Biochemist: A methionine on one strand of our target, Na(+)-translocating NADH-quinone reductase subunit F, lies against several side chains of a nanobody binder.

The target sequence is: MPQLMTKEEIHEFGLQILSRYLEANAYEIEMMHPNMQMFPHIIAKKNGQLVFIIAATDVYPNKGSFADSEKAALLENAAKFDAQAACAYLGIANAAGAKAKDKELCGKAYKNANFLTDFGGLEFIYFKD

The starting nanobody, numbered sequentially rather than by an antibody scheme, is: QVQLVESGGGLVQAGGSLRLSCTASGYSLSINSMAWYRQAPGKERELVAAILKDGGTIYADSVKGRFTISRDNTKNTVSLQMDSLKPEDTAVYYCNAFLRGGRSGLYDFFWGQGTQVTVSS

The two are predicted to dock like this:
């Protein structure tokens, strides 16, 4: 019997997608923490520069997002380590729904389903003036 | 399966020193990133120091120059030498280990149960 993934399972799946992207783009993943509430979710390094990353993943038709307060918290934390801060916003859709052109099924994040992913890369954030 | 056991916490006066240890069973520490986190009452758990996969170390600004993370490969132990302790360092300290390519195919991570550090003025 198919069960939907929990929010935590969707988050962990999104971190797997993000880690493959990071490795394909010459980042080395130094630490990963799948607890949604524990920022950062990933510490990565590229060319000697640390990057603190938070990731949010949601299911079709939605995409992950963060509040301004969450981004500010990441920036403050990253500054303590001379690290850059970045957000990753991911979307997933049930691939069987896409194949069948069935929008409702696209939004069914069943365990063990295949997924299409929507991820546009890291969005680096900075302190405002 | 993998267990991390912290030790070395206790009560110390400001300016004093403590050495925390984290002993792992079930995995070799030589291939994992290891870190120390801490959590003060009513606060979020925060990263304090880490030994990274390439052997490099990082430290939170609040502990730079006072704390030293190190690894003893012969004892499967990661240590945190804590010098010039301040009341603000009072927290439960947790060892964390990260292993990429574990049983579930991508990564595993583990927490210890924590050790209390209390710094009195």
């Amino acid at each position: 019997m198919p069960q939907l993934m929990t929010k935590e399972e969707i988050h962990e799946f999104g971190l797997q997608i993000l880690s493959r992207y990071l490795e394909a783009n010459a980042y080395e993943i130094e630490m990963m923490h799948p607890n949604m509430q524990m920022f950062p979710h990933i510490i990565a390094k590229k060319n000697g520069q640390l990057v603190f990353i938070i990731a949010a993943t949601d299911v079709y038709p939605n995409k992950g997002s963060f509040a301004d307060s969450e981004k500010a918290a990441l920036l403050e934390n990253a500054a303590k380590f001379d690290a850059q801060a970045a957000c990753a916003y991911l979307g997933i859709a049930n691939a069987a729904g896409a194949k069948a052109k069935d929008k409702e099924l696209c939004g069914k994040a069943y365990k063990n389903a295949n997924f299409l992913t929507d991820f546009g890369g890291l969005e680096f954030i900075y302190f405002k003036d | 399966q993998v267990q991390l056991v912290e030790s070395g916490g206790g009560l110390v006066q400001a300016g004093g020193s403590l050495r925390l240890s984290c002993t792992a069973s079930g995995y070799s520490l030589s291939i994992n990133s290891m870190a120390w986190y801490r959590q003060a009452p009513g606060k979020e758990r925060e990263l304090v120091a880490a030994i990274l996969k390439d052997g490099g170390t990082i430290y939170a600004d609040s502990v730079k120059g006072r704390f030293t993370i190190s690894r003893d490969n012969t004892k499967n132990t990661v240590s945190l030498q804590m010098d010039s302790l301040k009341p603000e360092d009072t927290a439960v300290y947790y060892c964390n280990a990260f292993l990429r390519g574990g049983r579930s195919g991508l990564y595993d991570f583990f927490w210890g149960q924590g050790t209390q550090v209390t710094v009195s003025s």

Structural biologist: That methionine is target M31. All structures and binding outcomes here are computed, and none has been tested by experiment.

Biochemist: The first trial is I58W in CDR2, where isoleucine rests against target L50 and F81. Where does it stand relative to the start?

Structural biologist: Far behind in predicted binding. The variant has no reliable placement on the target, so I can only infer that tryptophan is too bulky. The start remains the parent sequence.

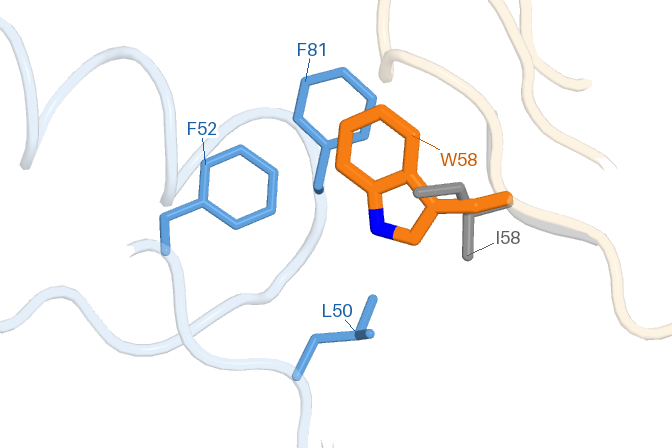
I58W overlaid on the earlier design's pose, with the old side chain gray, the new one orange, and target L50, F52 and F81 blue. In every panel, a dashed line is a polar contact in that particular model; the text counts only contacts that most of the models share.

Biochemist: In CDR3, F109 lies against target H33 and P34. Would F109N be a step backward?

Structural biologist: No, a large predicted step forward. Asparagine hydrogen-bonds to target H33 and the backbone of M32. Its amide probably satisfies polar groups that a phenyl ring can only cover. F109N joins the parent sequence.

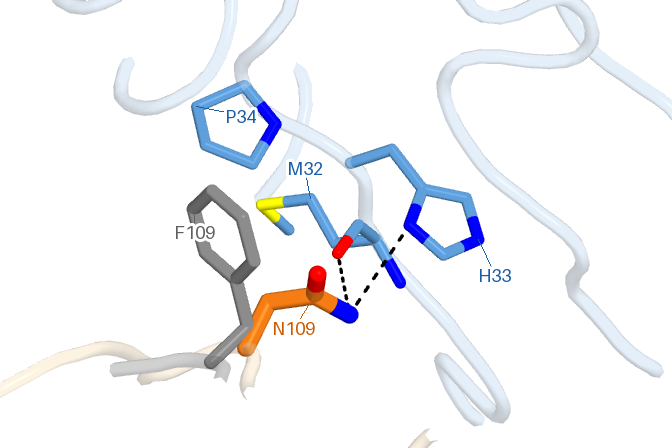
F109N with target M32, H33 and P34.

Biochemist: Y59 in CDR2 only grazes target K80 and F81. Any binding benefit from Y59I?

Structural biologist: None, it is a predicted liability. Isoleucine grazes the same pair, while binder K53 loses its backbone hydrogen bond to target E30. Tyrosine may help position CDR2, and it stays.

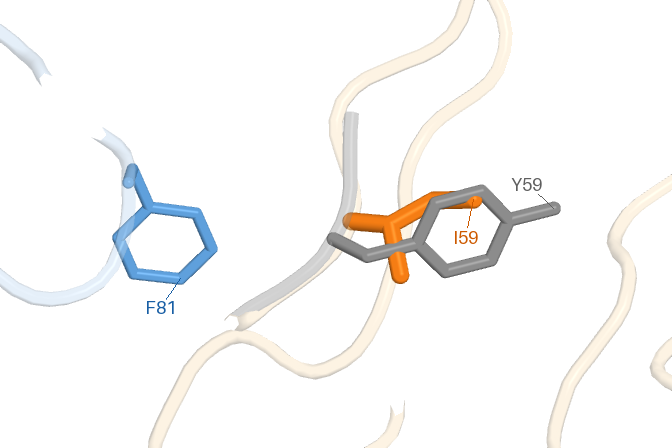
Y59I beside target F81.

Biochemist: I58W returns, now alongside N109, again replacing the isoleucine against target L50 and F81. It would impair recognition: true?

Structural biologist: True, modelled recognition suffers badly, and the change is dropped. Tryptophan touches target F81 but not L50. The binder also loses the E46 salt bridge to target K80, the K53 bond to target E30, and A60's contact with target F81. Binder Y107 gains contacts, but the large ring seems to unsettle the interface.

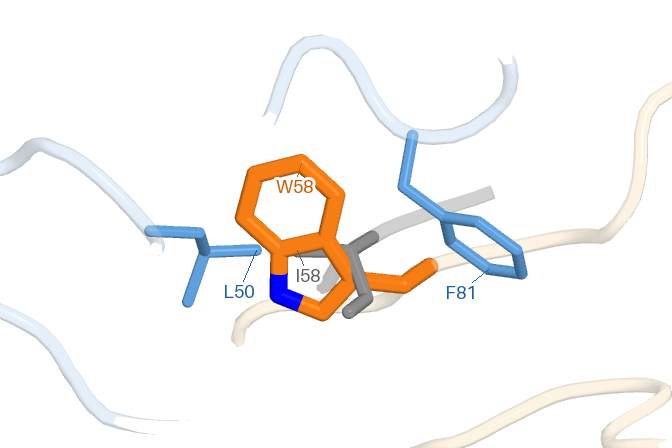
I58W with target L50 and F81.

Biochemist: What does Y59W do to affinity, replacing that tyrosine at the fringe of target K80 and F81?

Structural biologist: It reduces predicted affinity. Contact stays marginal, and binder E46 loses its salt bridge to target K80. With both a smaller and a larger replacement behind, I suspect tyrosine has a particular supporting fit. We keep it.

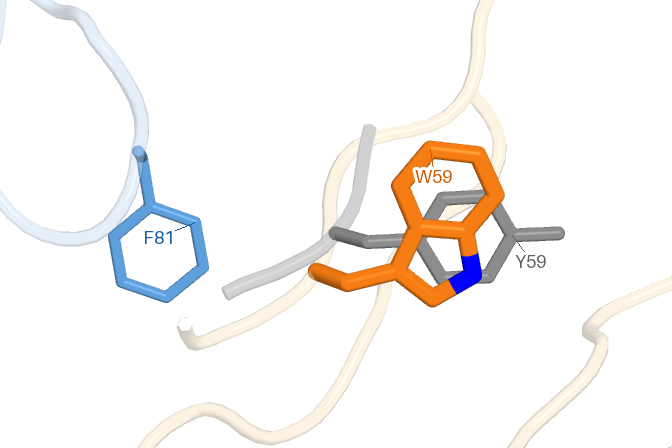
Y59W beside target F81.

Biochemist: A35 in CDR1 touches target M31. How does A35V compare with the parent sequence?

Structural biologist: Far behind, by prediction, so alanine stays. Valine still touches target M31, but binder Y37 no longer does, and binder E46 and D61 lose their salt bridge and backbone hydrogen bond to target K80. There is probably too little room for two extra methyl groups.

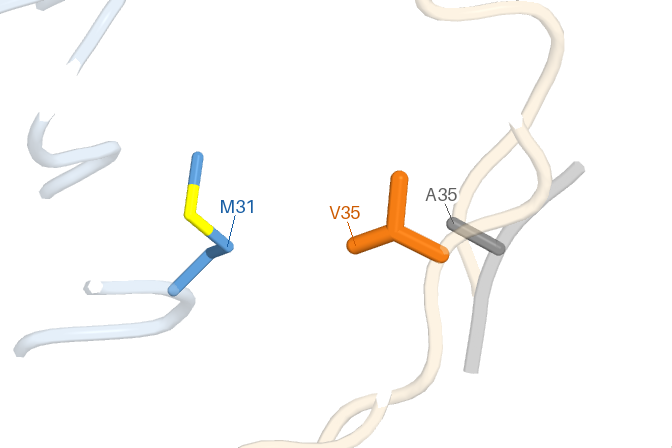
A35V with target M31.

Biochemist: Binder N109 hydrogen-bonds to target H33 and the M32 backbone. Would N109R be a step backward?

Structural biologist: Yes, computed binding worsens. Arginine forms a salt bridge with target E12 and touches P34, but gives up those hydrogen bonds. A short amide apparently suits this strand better than a long charged chain or the original ring. N109 stays.

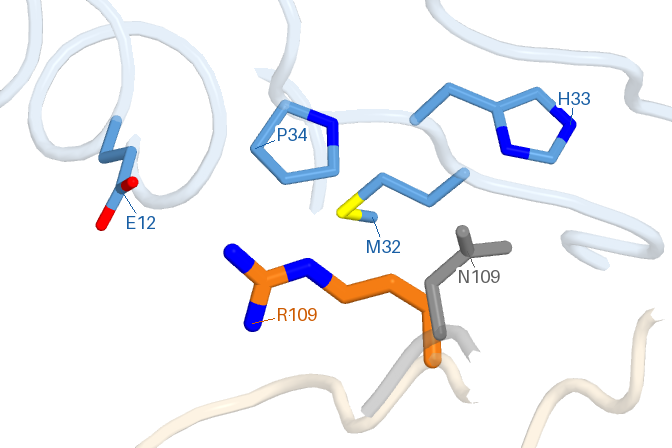
N109R with target E12, M32, H33 and P34.

Biochemist: K53 in CDR2 bonds through its backbone to target E30. Any benefit from K53R?

Structural biologist: No predicted benefit, and no harm. Arginine keeps that bond and also leans on target E30, while binder Y107 trades contacts and Y37 loses some. A backbone bond plausibly tolerates either long, positive side chain. The parent sequence keeps lysine.

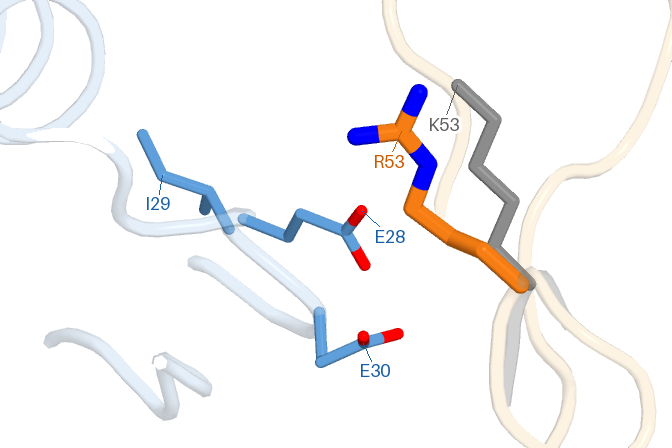
K53R with target E28, I29 and E30.

Biochemist: S33 in CDR1 hydrogen-bonds to the backbone of target E30. Is it true that S33G would impair recognition?

Structural biologist: True, as modelled, so serine stays. Glycine makes no lasting contact, and the salt bridge from binder E46 to target K80 disappears. Losing the hydroxyl may be the cost, though glycine could also loosen the loop.

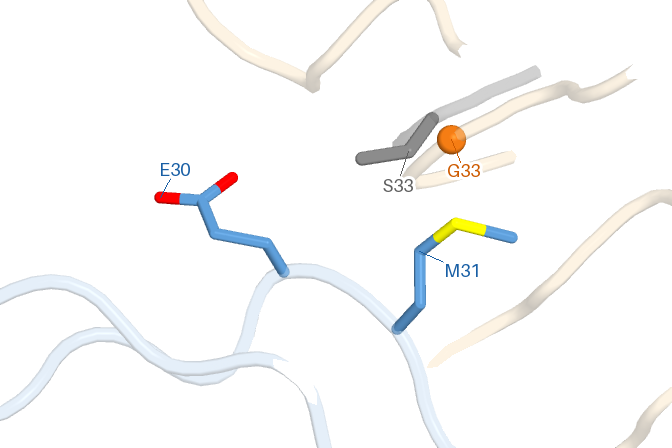
S33G with target E30 and M31.

Biochemist: Back to binder I58, against target L50 and F81. What does I58H do to affinity?

Structural biologist: It lowers the expected affinity. Histidine keeps target L50 but loses F81. Binder S33 and L52 gain contacts, yet binder Y37 leaves target M31 and binder K53 loses its bond to target E30. Taken with tryptophan, this suggests the hydrophobic patch prefers a branched aliphatic chain to either ring. Isoleucine remains.

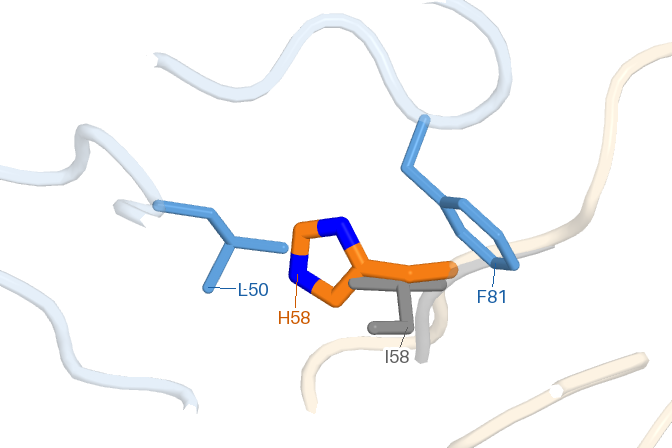
I58H with target L50 and F81.

Biochemist: Y107 in CDR3 now rests on target M32 and P34. Where does Y107N stand?

Structural biologist: About level with the parent sequence in predicted binding. Asparagine has no persistent target contact, so the ring's packing seems to contribute little in this design. The change is not carried forward.

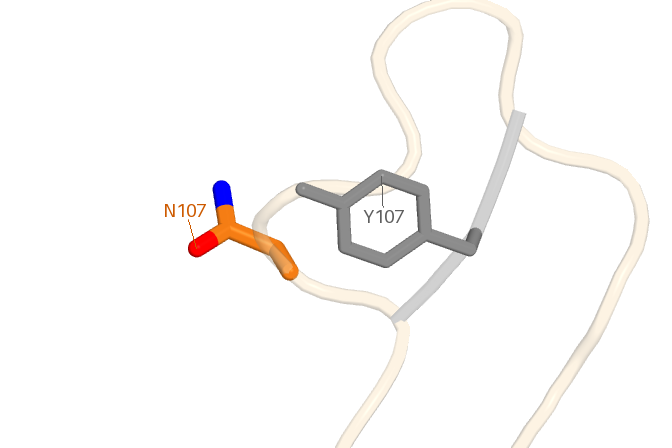
Y107N, with the old binder overlaid on the new pose and no target residue near enough to draw.

Biochemist: F98 in CDR3 spans target I29, E30, M31 and M32. Would F98N set the binder back?

Structural biologist: No, it is a predicted step forward. Asparagine still touches target M31 and adds a hydrogen bond to the M32 backbone. In CDR2, L52 gains contact with target M31, while K53 and D54 add contacts with target E30. A smaller polar residue may both satisfy the strand and let that loop settle closer. F98N enters the parent sequence.

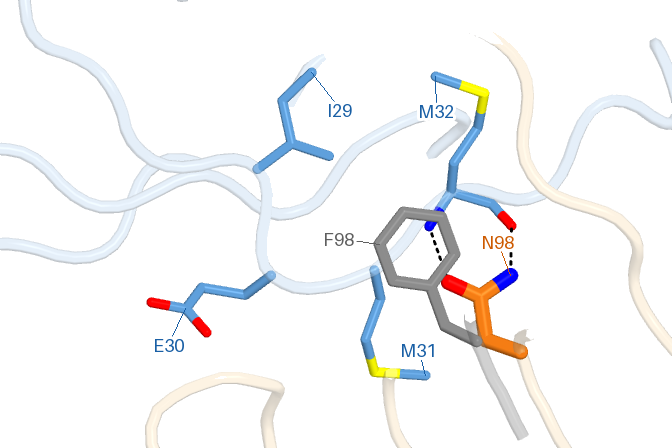
F98N with target I29, E30, M31 and M32.

Biochemist: With binder N98 touching target M31 and bonded to the M32 backbone, is there any benefit from N98Q?

Structural biologist: Yes, a predicted benefit, and it is kept. Glutamine retains both interactions, packs against target M32 and hydrogen-bonds to H33. Its extra methylene probably supplies the reach. Binder A50 and Y107 also gain contact with target M31, although binder S33 loses its bond to the target backbone, so that bond appears dispensable here.

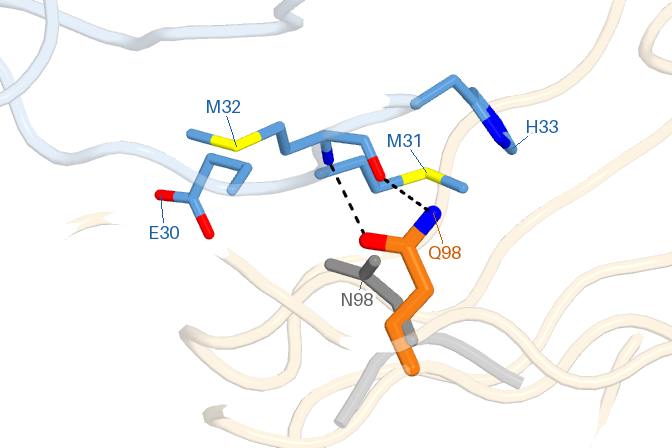
N98Q with target E30, M31, M32 and H33.

Biochemist: L106 in CDR3 sits against target L15, Q16 and M32. L106K would impair recognition: true?

Structural biologist: True, predicted recognition declines. Lysine keeps only target Q16. CDR1 gains contacts with the strand while CDR2 loses some. A charged tip is probably a poor partner for the nonpolar L15 and M32 of the target, and leucine stays.

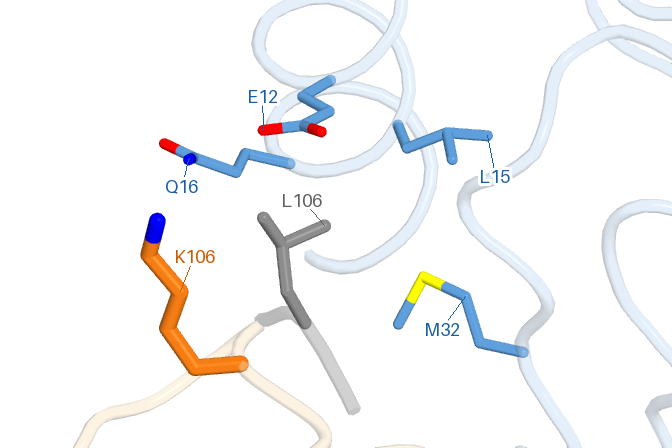
L106K with target E12, L15, Q16 and M32.

Biochemist: L52 in CDR2 lies against target E30 and M31. What does L52R do to affinity?

Structural biologist: It reduces computed affinity. Arginine makes salt bridges with target E28 and E30 but leaves M31, and binder K53 and D54 lose their backbone hydrogen bonds to target E30. The charge pairs seemingly fail to repay that disruption. The change is dropped.

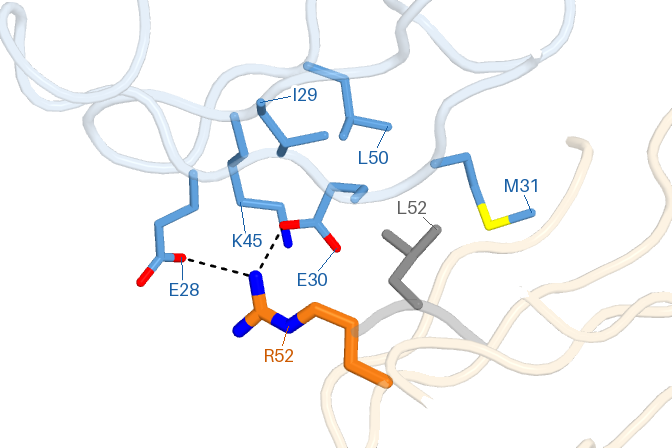
L52R with target E28, I29, E30, M31, K45 and L50.

Biochemist: Which design comes out best overall?

Structural biologist: The one carrying F109N and F98Q, the latter reached through asparagine. Its predicted binding is far better than the start's, and its interface is modelled with confidence.

Its sequence is: QVQLVESGGGLVQAGGSLRLSCTASGYSLSINSMAWYRQAPGKERELVAAILKDGGTIYADSVKGRFTISRDNTKNTVSLQMDSLKPEDTAVYYCNAQLRGGRSGLYDNFWGQGTQVTVSS

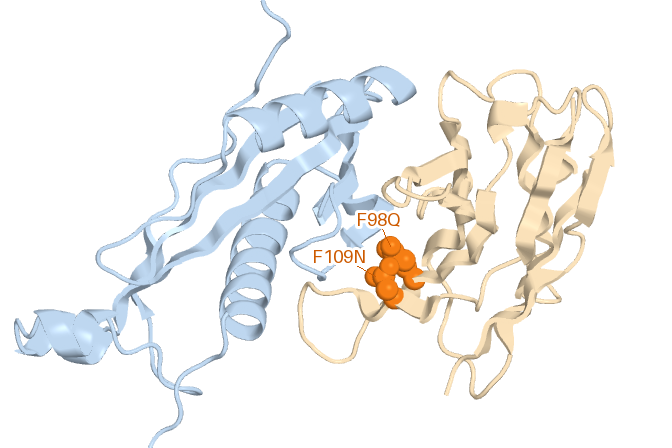
The final complex, with the target pale blue, the binder pale orange, and side chains that differ from the start as orange spheres.

Biochemist: So what does this target want from a binder?

Structural biologist: The predictions favor amides that hydrogen-bond to target H33 and the M32 backbone: glutamine at binder position 98 and asparagine at 109. Around them, they favor well-fitted nonpolar side chains: small A35 near target M31, L52 against that methionine, I58 by target F81, and L106 against target L15 and M32. Binder S33 and Y59 are worth keeping, while 53 and 107 tolerate the replacements tried.

The modelled framework contributes too, though no trial varies it, with Y37 and W111 on target H33 and M38, and E46 and D61 holding target K80. The predictions argue against extra bulk at binder position 35, tryptophan or histidine at 58, and long positive side chains at 52, 106 or 109, even where a new salt bridge forms.